# Designing a minibinder against a DUF1780 domain-containing protein

The starting design is a helical, 79-residue minibinder that lays its fourth helix across the target, a DUF1780 domain-containing protein from Gammaproteobacteria.

Target sequence: MDDYVKSVKQGLEESRKFFGNKNKPARELWVLREFLSYLPVEFDESELSESDQEPNDVFYLGYGFQIKEVLSPSRKRGKEYKDKLGSITENTKPEDFIEQYSPIHIPLSESLPRVASELSRHREEKYSNDTGNIDVLVYLNLSDTTYTNEPVKYSSAEFTLWKSVSLVSNNCAIVLACNEQSNELLSGQIGVLHVKN

Starting binder: MSFDKSKYSPEKIKEAEELANEIFKDQNLLKKAEDIVETEEEKDLLVDVLAEQASKNGIGMDKLMHLLSMIKNAVKNKI

Backbone model:
């Protein structure tokens, strides 16, 4: 087996492990860190921490967030890694790992109905529709999708049942809604789309 | 995710940024990165640059973690 192919196989095994349950706190911190990098604030890494108390997954400056990932429909990340690893043989070559990156570039408003639907399901299934004290941060993780820098048209009513709803994606972030109890880090940012390009 | 650039020469940062940009466009260039990166310091710089530039290139967590893991393993076997 080619040494490069051995390195790719080992990298896939480590990536699969990273996406396992043991590393969930690390992934949740990554999501909050990524979201904060879009905001017009100075970032202080020492103020990030894991939470061991429901409903919060992570904290920044004492503000708690619950992390909710939204994936492409029918995506099974564990199966994807299992299939990629299972395809590696003694005859596998470096060329077999070429993946073209051709992102689609769409308005964020096109993805928000899916976010609202997933949050509605999450509220019902996990919290019995009692979410007015929960800040949720959505990681919108759709395969090969990036977002245009244009005003986001949406109904905030779909998101006001939470204390706040914020979102970060592959190239953008936004605070979608806050209620009267929401924190000062978020309330000044409602509806403001931040895009890195 | 920014990082402390004062640890590195401007020339090495520029080289790492150019390599990272090529890697984002064509993952076949990971093999070339293995050939170019000679030291632990150069590996650490490339990892930091990839992480910093990921969102600018629309690269999400899944793809970024895969790229970082591959580079770390390739250099580990070389050094």
């Amino acid at each position: 087996m080619d040494d490069y192919v051995k390195s790719v196989k080992q990298g896939l095994e480590e990536s699969r492990k990273f996406f396992g349950n043991k590393n969930k706190p690390a992934r949740e911190l990554w999501v909050l860190r990524e979201f904060l990098s879009y905001l017009p604030v100075e970032f202080d890494e020492s103020e990030l921490s894991e939470s061991d108390q429901e409903p919060n997954d992570v904290f920044y400056l004492g503000y708690g967030f619950q992390i909710k990932e939204v994936l492409s429909p029918s995506r099974k990340r564990g199966k994807e890694y299992k299939d990629k690893l299972g395809s590696i043989t003694e005859n596998t070559k470096p060329e077999d790992f070429i993946e073209q990156y051709s992102p689609i570039h769409i308005p964020l408003s096109e993805s928000l109905p899916r976010v609202a639907s997933e949050l509605s399901r999450h509220r019902e299934e996990k919290y019995s529709n009692d979410t007015g004290n929960i800040d949720v941060l959505v990681y919108l993780n759709l395969s090969d999708t990036t977002y245009t820098n244009e005003p986001v048209k949406y109904s905030s009513a779909e998101f006001t049942l939470w204390k706040s709803v914020s979102l970060v994606s592959n190239n953008c972030a936004i605070v979608l809604a806050c209620n009267e109890q929401s924190n000062e880090l978020l309330s000044g940012q409602i509806g403001v789309l931040h895009v890195k390009n | 995710m920014s990082f402390d650039k004062s640890k590195y020469s401007p020339e090495k940062i520029k080289e790492a940024e150019e390599l990272a940009n090529e890697i984002f466009k064509d993952q076949n260039l990971l093999k070339k990165a293995e050939d170019i990166v000679e030291t632990e310091e150069e590996k650490d710089l490339l990892v930091d640059v990839l992480a910093e530039q990921a969102s600018k290139n629309g690269i999400g967590m899944d793809k970024l973690m895969h790229l970082l893991s591959m580079i770390k393993n390739a250099v580990k076997n070389k050094i």

Binder Met61 and Met65 pack against target Phe18 and Phe19, while binder Asp62 forms salt bridges with target Arg75 and Arg77. The rest of that helix follows the target's N-terminal helix, and the loop leading into it rests on target Tyr101.

All structures and outcomes here are a model's predictions and have not been tested experimentally. Each design is compared with the baseline, the best design so far. Substitutions always refer to the binder.

## Design 1: Phe24Tyr/Ser69Ala/Met70Gly

Phe24 grazes target Tyr101, Ser69 sits against target Gly11, and Met70 packs on target Val8. Predicted binding is weaker with these substitutions.

Ala69 keeps its contact, but Tyr24 and Gly70 have no steady partner. Glycine removes hydrophobic packing and tends to loosen helices, so it is a plausible cause.

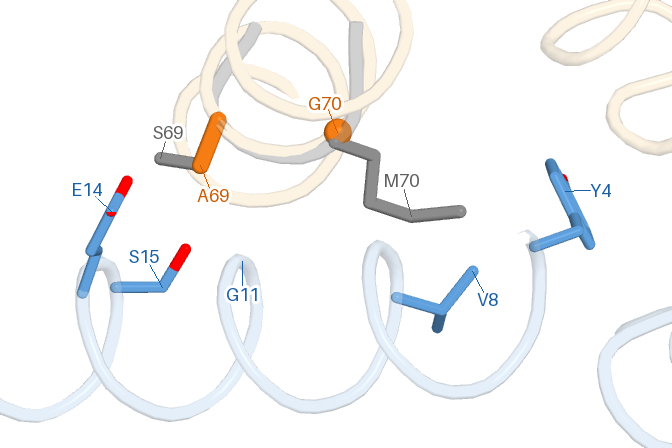
Ser69Ala and Met70Gly near target Val8 and Gly11, with old side chains in gray, new ones in orange and target residues in blue. Throughout, dashed lines are the polar contacts of just the one model drawn; the text follows the consensus of the predictions, so the two can differ.

## Design 2: Leu30Ala/Lys31Ile/Met70Phe

Leu30 and Lys31 both lean on target Tyr4, and Met70 on target Val8. Predicted binding is essentially unchanged.

Ala30 loses its contact, Ile31 retains it, and Phe70 covers target Ser7 as well as Val8. Small gains and losses may cancel.

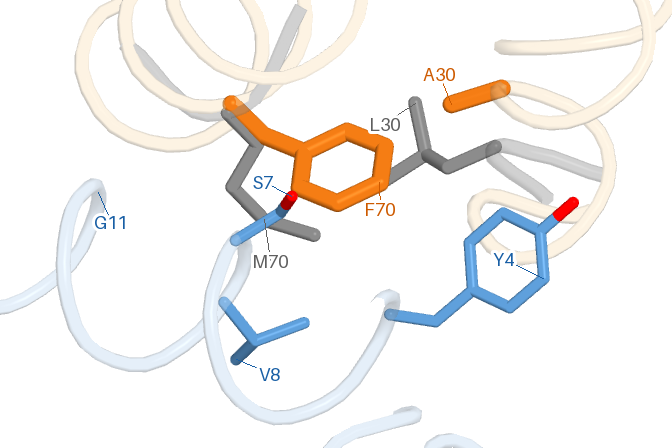
Met70Phe and Leu30Ala with target Tyr4, Ser7 and Val8.

## Design 3: Gln27His/Met70Lys/Asn73Tyr

Gln27 brushes target Tyr4 and Glu99, Met70 meets target Val8, and Asn73 hydrogen-bonds to target Glu14. The model finds this design about as likely to bind as the baseline.

His27 reaches target Tyr101, and Lys70 keeps the Val8 packing while pairing with target Glu99. Tyr73 trades the Glu14 hydrogen bond for packing and a backbone hydrogen bond with target Ser7. The new contacts bring no clear benefit, and the starting design remains the baseline.

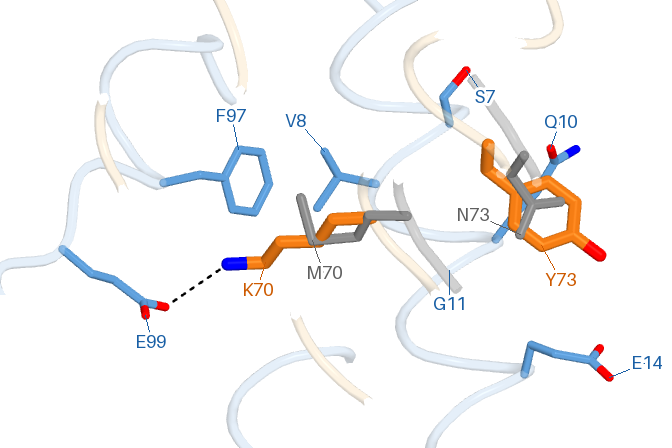
Asn73Tyr and Met70Lys with target Ser7, Val8, Glu14 and Glu99.

## Design 4: Lys56Ser/Asn57Met/Ile59Phe/Lys63Thr

Lys56 touches target Asn197. The other three gather around target Tyr101, Asn57 through a backbone hydrogen bond and Ile59 and Lys63 through packing. Predicted affinity decreases sharply.

The model cannot place this binder reliably. Disturbing so much of the Tyr101 site at once may be responsible.

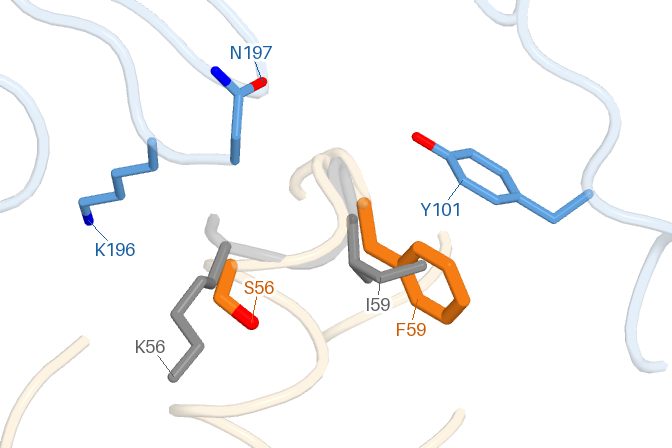
Ile59Phe and Lys56Ser with target Tyr101, Lys196 and Asn197.

## Design 5: Lys63Arg/Asn73His/Ala74Met

Lys63 lies on target Tyr101, Asn73 contacts target Ser7, Gln10 and Glu14, and Ala74 only just reaches Ser7. Predicted binding is improved, and this becomes the baseline.

Arg63 stays on Tyr101 and adds salt bridges to target Glu99 and Asp144. His73 keeps the Glu14 hydrogen bond and gains a backbone one with Ser7, while Met74 extends to target Tyr4. Larger side chains seem to close gaps here, though their contributions cannot be separated.

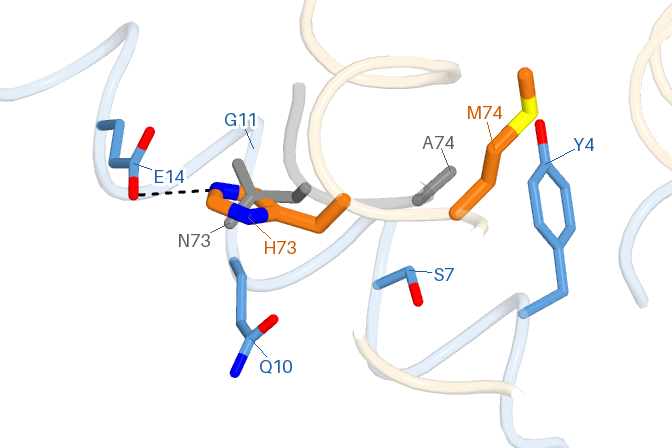
Asn73His and Ala74Met with target Tyr4, Ser7, Gln10 and Glu14.

## Design 6: Lys56Asn/Ile59Val/Gly60Tyr/Lys72Phe

Lys56 skims target Lys196 and Asn197, Ile59 packs on target Tyr101, and Gly60 lies near target Tyr139 and Asn170. Lys72 forms a salt bridge with target Glu14. The predicted effect is strongly negative.

No dependable complex emerges. Tyrosine may not fit where glycine sat, and phenylalanine cannot supply the charge that paired with Glu14.

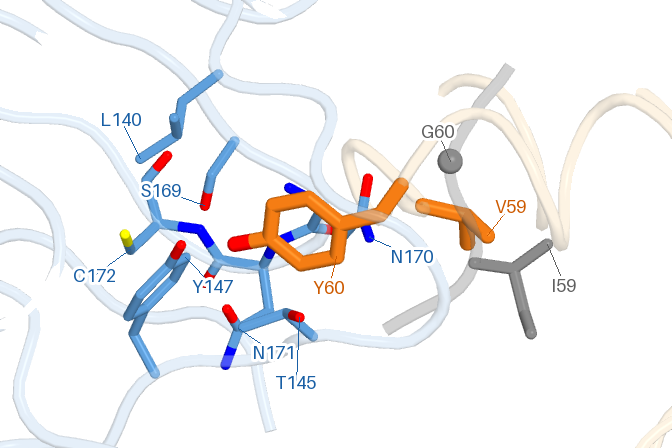
Gly60Tyr and Ile59Val, laid onto the earlier design's pose, with target Ser169, Asn170 and Asn171.

## Design 7: Gln27Pro/His66Leu/Ser69Asn

In the baseline, Gln27 hydrogen-bonds to the backbone of target Glu99 and His66 to target Lys84. Ser69 sits on target Gly11 and Leu12. Predicted affinity increases, so all three substitutions carry forward.

Pro27 and Leu66 both pack on target Ile98, as does the binder's unchanged Leu30, and Asn69 hydrogen-bonds to target Ser15. Nonpolar cover for Ile98 may be worth more than the polar contacts given up.

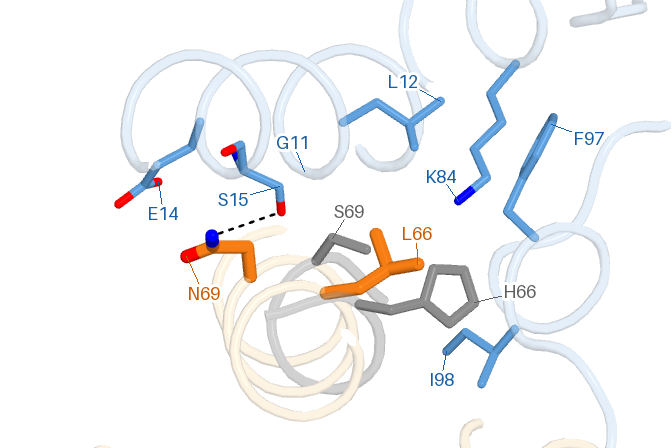
His66Leu and Ser69Asn with target Ser15, Lys84 and Ile98.

## Design 8: Leu30Val/Asp62Gly/Leu66Tyr

Both leucines pack on target Ile98. Asp62 pairs with target Arg75 and Arg77 and hydrogen-bonds to target Asn141. By the model, this design is far less likely to bind.

Its position on the target is uncertain. Glycine cannot make the carboxylate's interactions, which is a likely reason, although the Ile98 patch changes too.

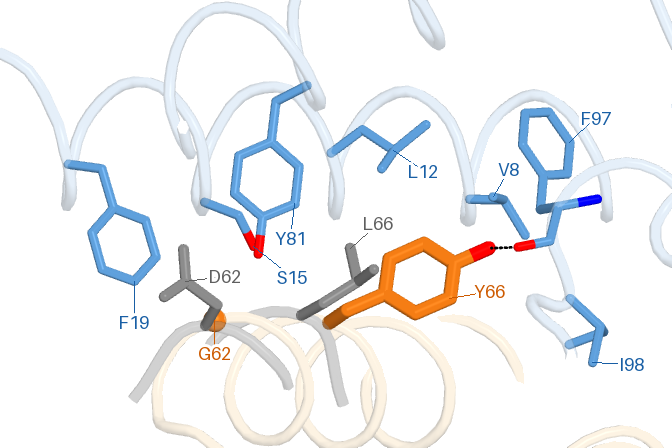
Leu66Tyr and Asp62Gly with target Phe19, Phe97 and Ile98.

## Design 9: Phe24Arg/Leu30Met/Gly60Ala/His73Tyr

Phe24 and Gly60 touch the target only lightly. Leu30 packs on target Pro94 and Ile98, and His73 hydrogen-bonds to target Glu14. Predicted binding is much weaker.

The model settles on no clear arrangement. Tyr73 was tolerated in design 3, so I would look elsewhere first: Arg24 might upset the binder's fold, or Ala60 might strain its loop.

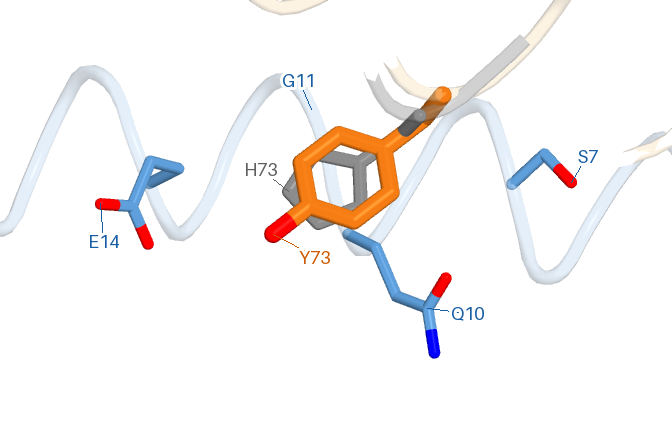
His73Tyr with target Ser7, Gln10, Gly11 and Glu14.

## Design 10: Glu34Met/Met70Thr/Met74Leu

Glu34 hydrogen-bonds to target Tyr4, on which Met74 also packs. Met70 by now contacts target Val8, Leu12, Pro94, Phe97 and Ile98. Predicted binding is greatly reduced.

Leu74 still reaches Tyr4, but Met34 has no lasting contact and Thr70 makes only glancing ones. Position 70 probably needs reach: phenylalanine and lysine appear in neutral designs, glycine and threonine in poorer ones.

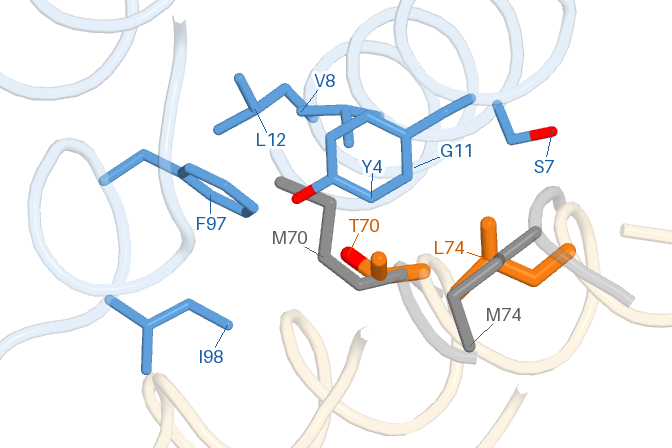
Met70Thr and Met74Leu with target Tyr4, Val8, Leu12, Phe97 and Ile98.

## Design 11: Asn28Arg/Met61Val/Met74Tyr

Asn28 is at the fringe, near target Glu95, and Met74 rests on target Tyr4. Met61 packs among target Phe18, Phe19, Arg27, Trp30 and Tyr139, with a backbone hydrogen bond to the last. The model predicts a large decrease in affinity.

Arg28 stays peripheral and Tyr74 adds target Pro94. Val61 loses Arg27 and the hydrogen bond, suggesting that a short, branched side chain fills this aromatic pocket poorly.

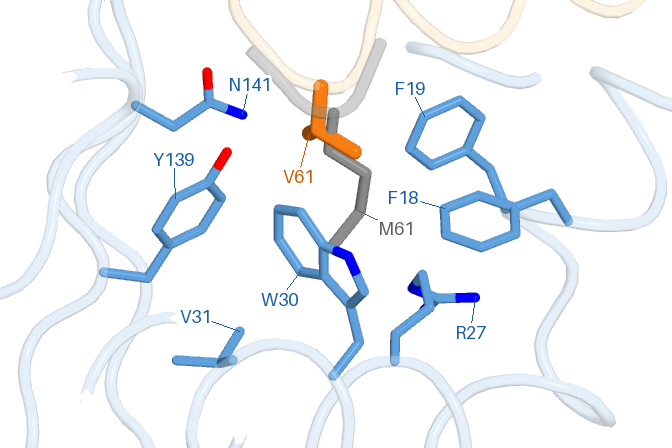
Met61Val with target Phe18, Phe19, Arg27, Trp30 and Tyr139.

## Design 12: Asn28Lys/Lys31Tyr/Ile36Thr/Leu68Met

Asn28 hardly reaches target Glu95 and Gln100, Lys31 packs on target Tyr4, and Ile36 and Leu68 have no steady target contact. Predicted binding is stronger, making this the new baseline.

Tyr31 bridges target Tyr4, Pro94 and Glu95, its ring supplying packing and its hydroxyl probably the new hydrogen bond to Glu95. It is the likeliest contributor, since the other three make little or no contact, but they could act indirectly.

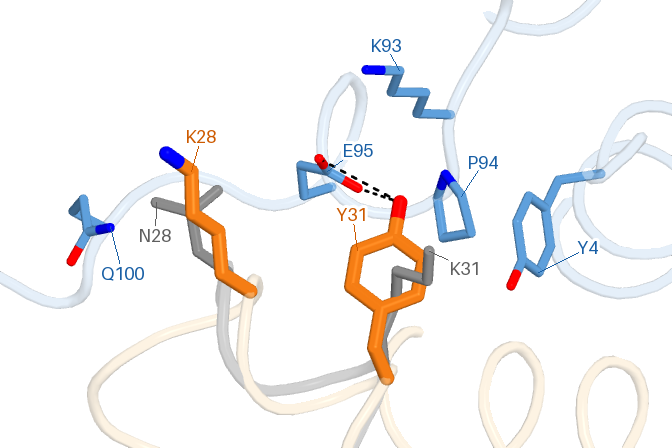
Lys31Tyr and Asn28Lys with target Tyr4, Pro94 and Glu95.

## Design 13: Ile59Lys/Asp62Gly/Arg63Ile

Ile59 and Arg63 pack on target Tyr101, with Arg63 also hydrogen-bonding to the backbone of target Glu99. Asp62 holds target Arg75 and Arg77. Here the predicted effect is heavily negative.

The model finds no convincing way to dock it. Weakening the arginine and Tyr101 sites together could explain that.

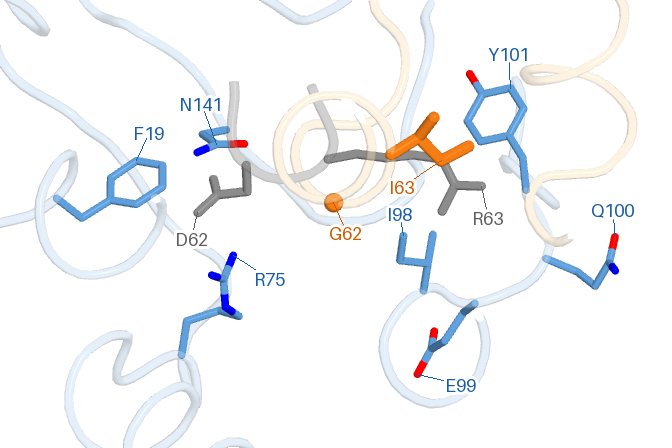
Asp62Gly and Arg63Ile, laid onto the earlier design's pose, with target Arg75, Glu99 and Tyr101.

## Design 14: Lys56Arg/Gly60Ala/Asp62Asn

Lys56 and Gly60 make only faint contacts, while Asp62 has its salt bridges to target Arg75 and Arg77. This combination is much less likely to bind, according to the model.

The placement is again unreliable. Asparagine keeps aspartate's shape without its charge, hinting that the charge matters despite nearby target Glu69. However, Gly60Ala also appears in design 9 and may share the blame.

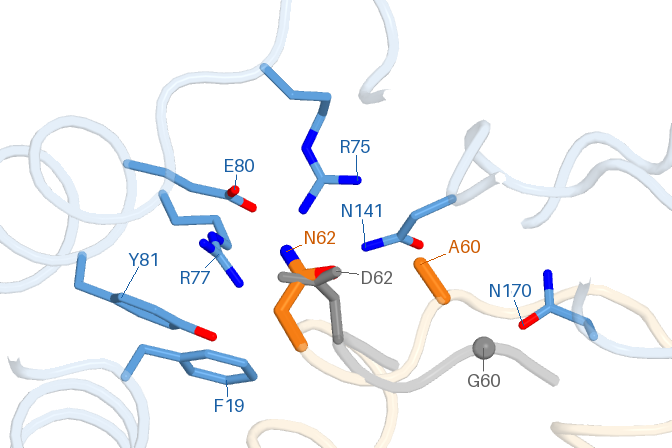
Asp62Asn and Gly60Ala with target Arg75, Arg77, Asn141 and Asn170.

## Design 15: Lys28Ser/Leu66Gln/Asn69Ser/His73Gln

Lys28 brushes target Glu95 and Leu66 packs on target Ile98. Asn69 hydrogen-bonds to target Ser15, and His73 to target Ser7 and Glu14. Predicted binding is reduced.

Ser28 packs on Glu95, but polar Gln66 only skims Ile98. Ser69 loses the Ser15 hydrogen bond, Gln73 loses the one to Ser7, and the binder's Tyr31 gives up its contacts. These losses probably add up.

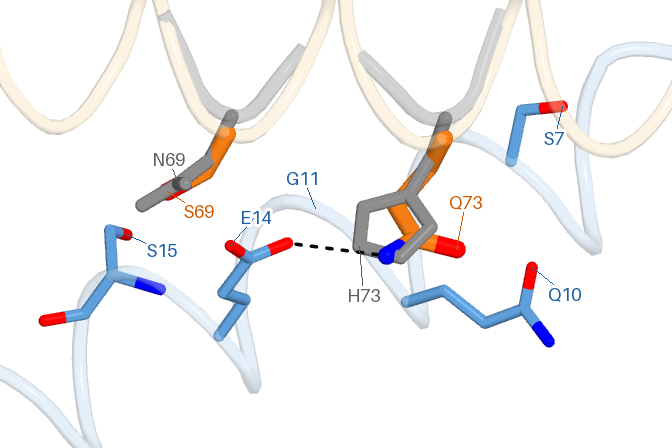
His73Gln and Asn69Ser with target Ser7, Glu14 and Ser15.

## The final design

Design 12 is the best overall, with a confidently modelled interface and far stronger predicted binding than the start. It carries Gln27Pro/Asn28Lys/Lys31Tyr/Ile36Thr/Lys63Arg/His66Leu/Leu68Met/Ser69Asn/Asn73His/Ala74Met.

Final binder: MSFDKSKYSPEKIKEAEELANEIFKDPKLLYKAEDTVETEEEKDLLVDVLAEQASKNGIGMDRLMLLMNMIKHMVKNKI

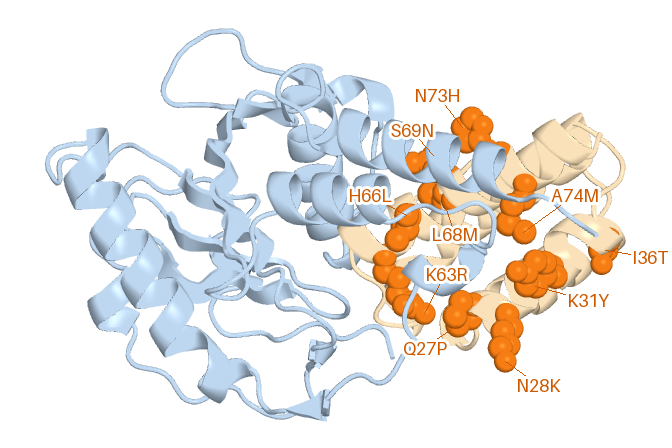
The final complex, with the target in pale blue, the binder in pale orange and side chains that differ from the start as orange spheres.

## What this target wants

Every design changes several residues, so these preferences are inferences. The predictions favor a central anchor of Met61 in the target's aromatic pocket and negatively charged Asp62 against target Arg75 and Arg77. Beside it, they favor keeping Gly60 in the loop, with Ile59 and Arg63 on target Tyr101.

Around target Tyr4, Val8, Pro94 and Ile98, the model prefers broad, mostly nonpolar cover from binder Pro27, Tyr31, Leu66, Met70 and Met74. Along target Ser7, Glu14 and Ser15, it prefers polar partners such as binder Asn69, Lys72 and His73.

The predictions argue against shortening binder positions 61 or 70, removing the charge at 62, remodelling the loop at 59 and 60, or putting a polar side chain in place of Leu66.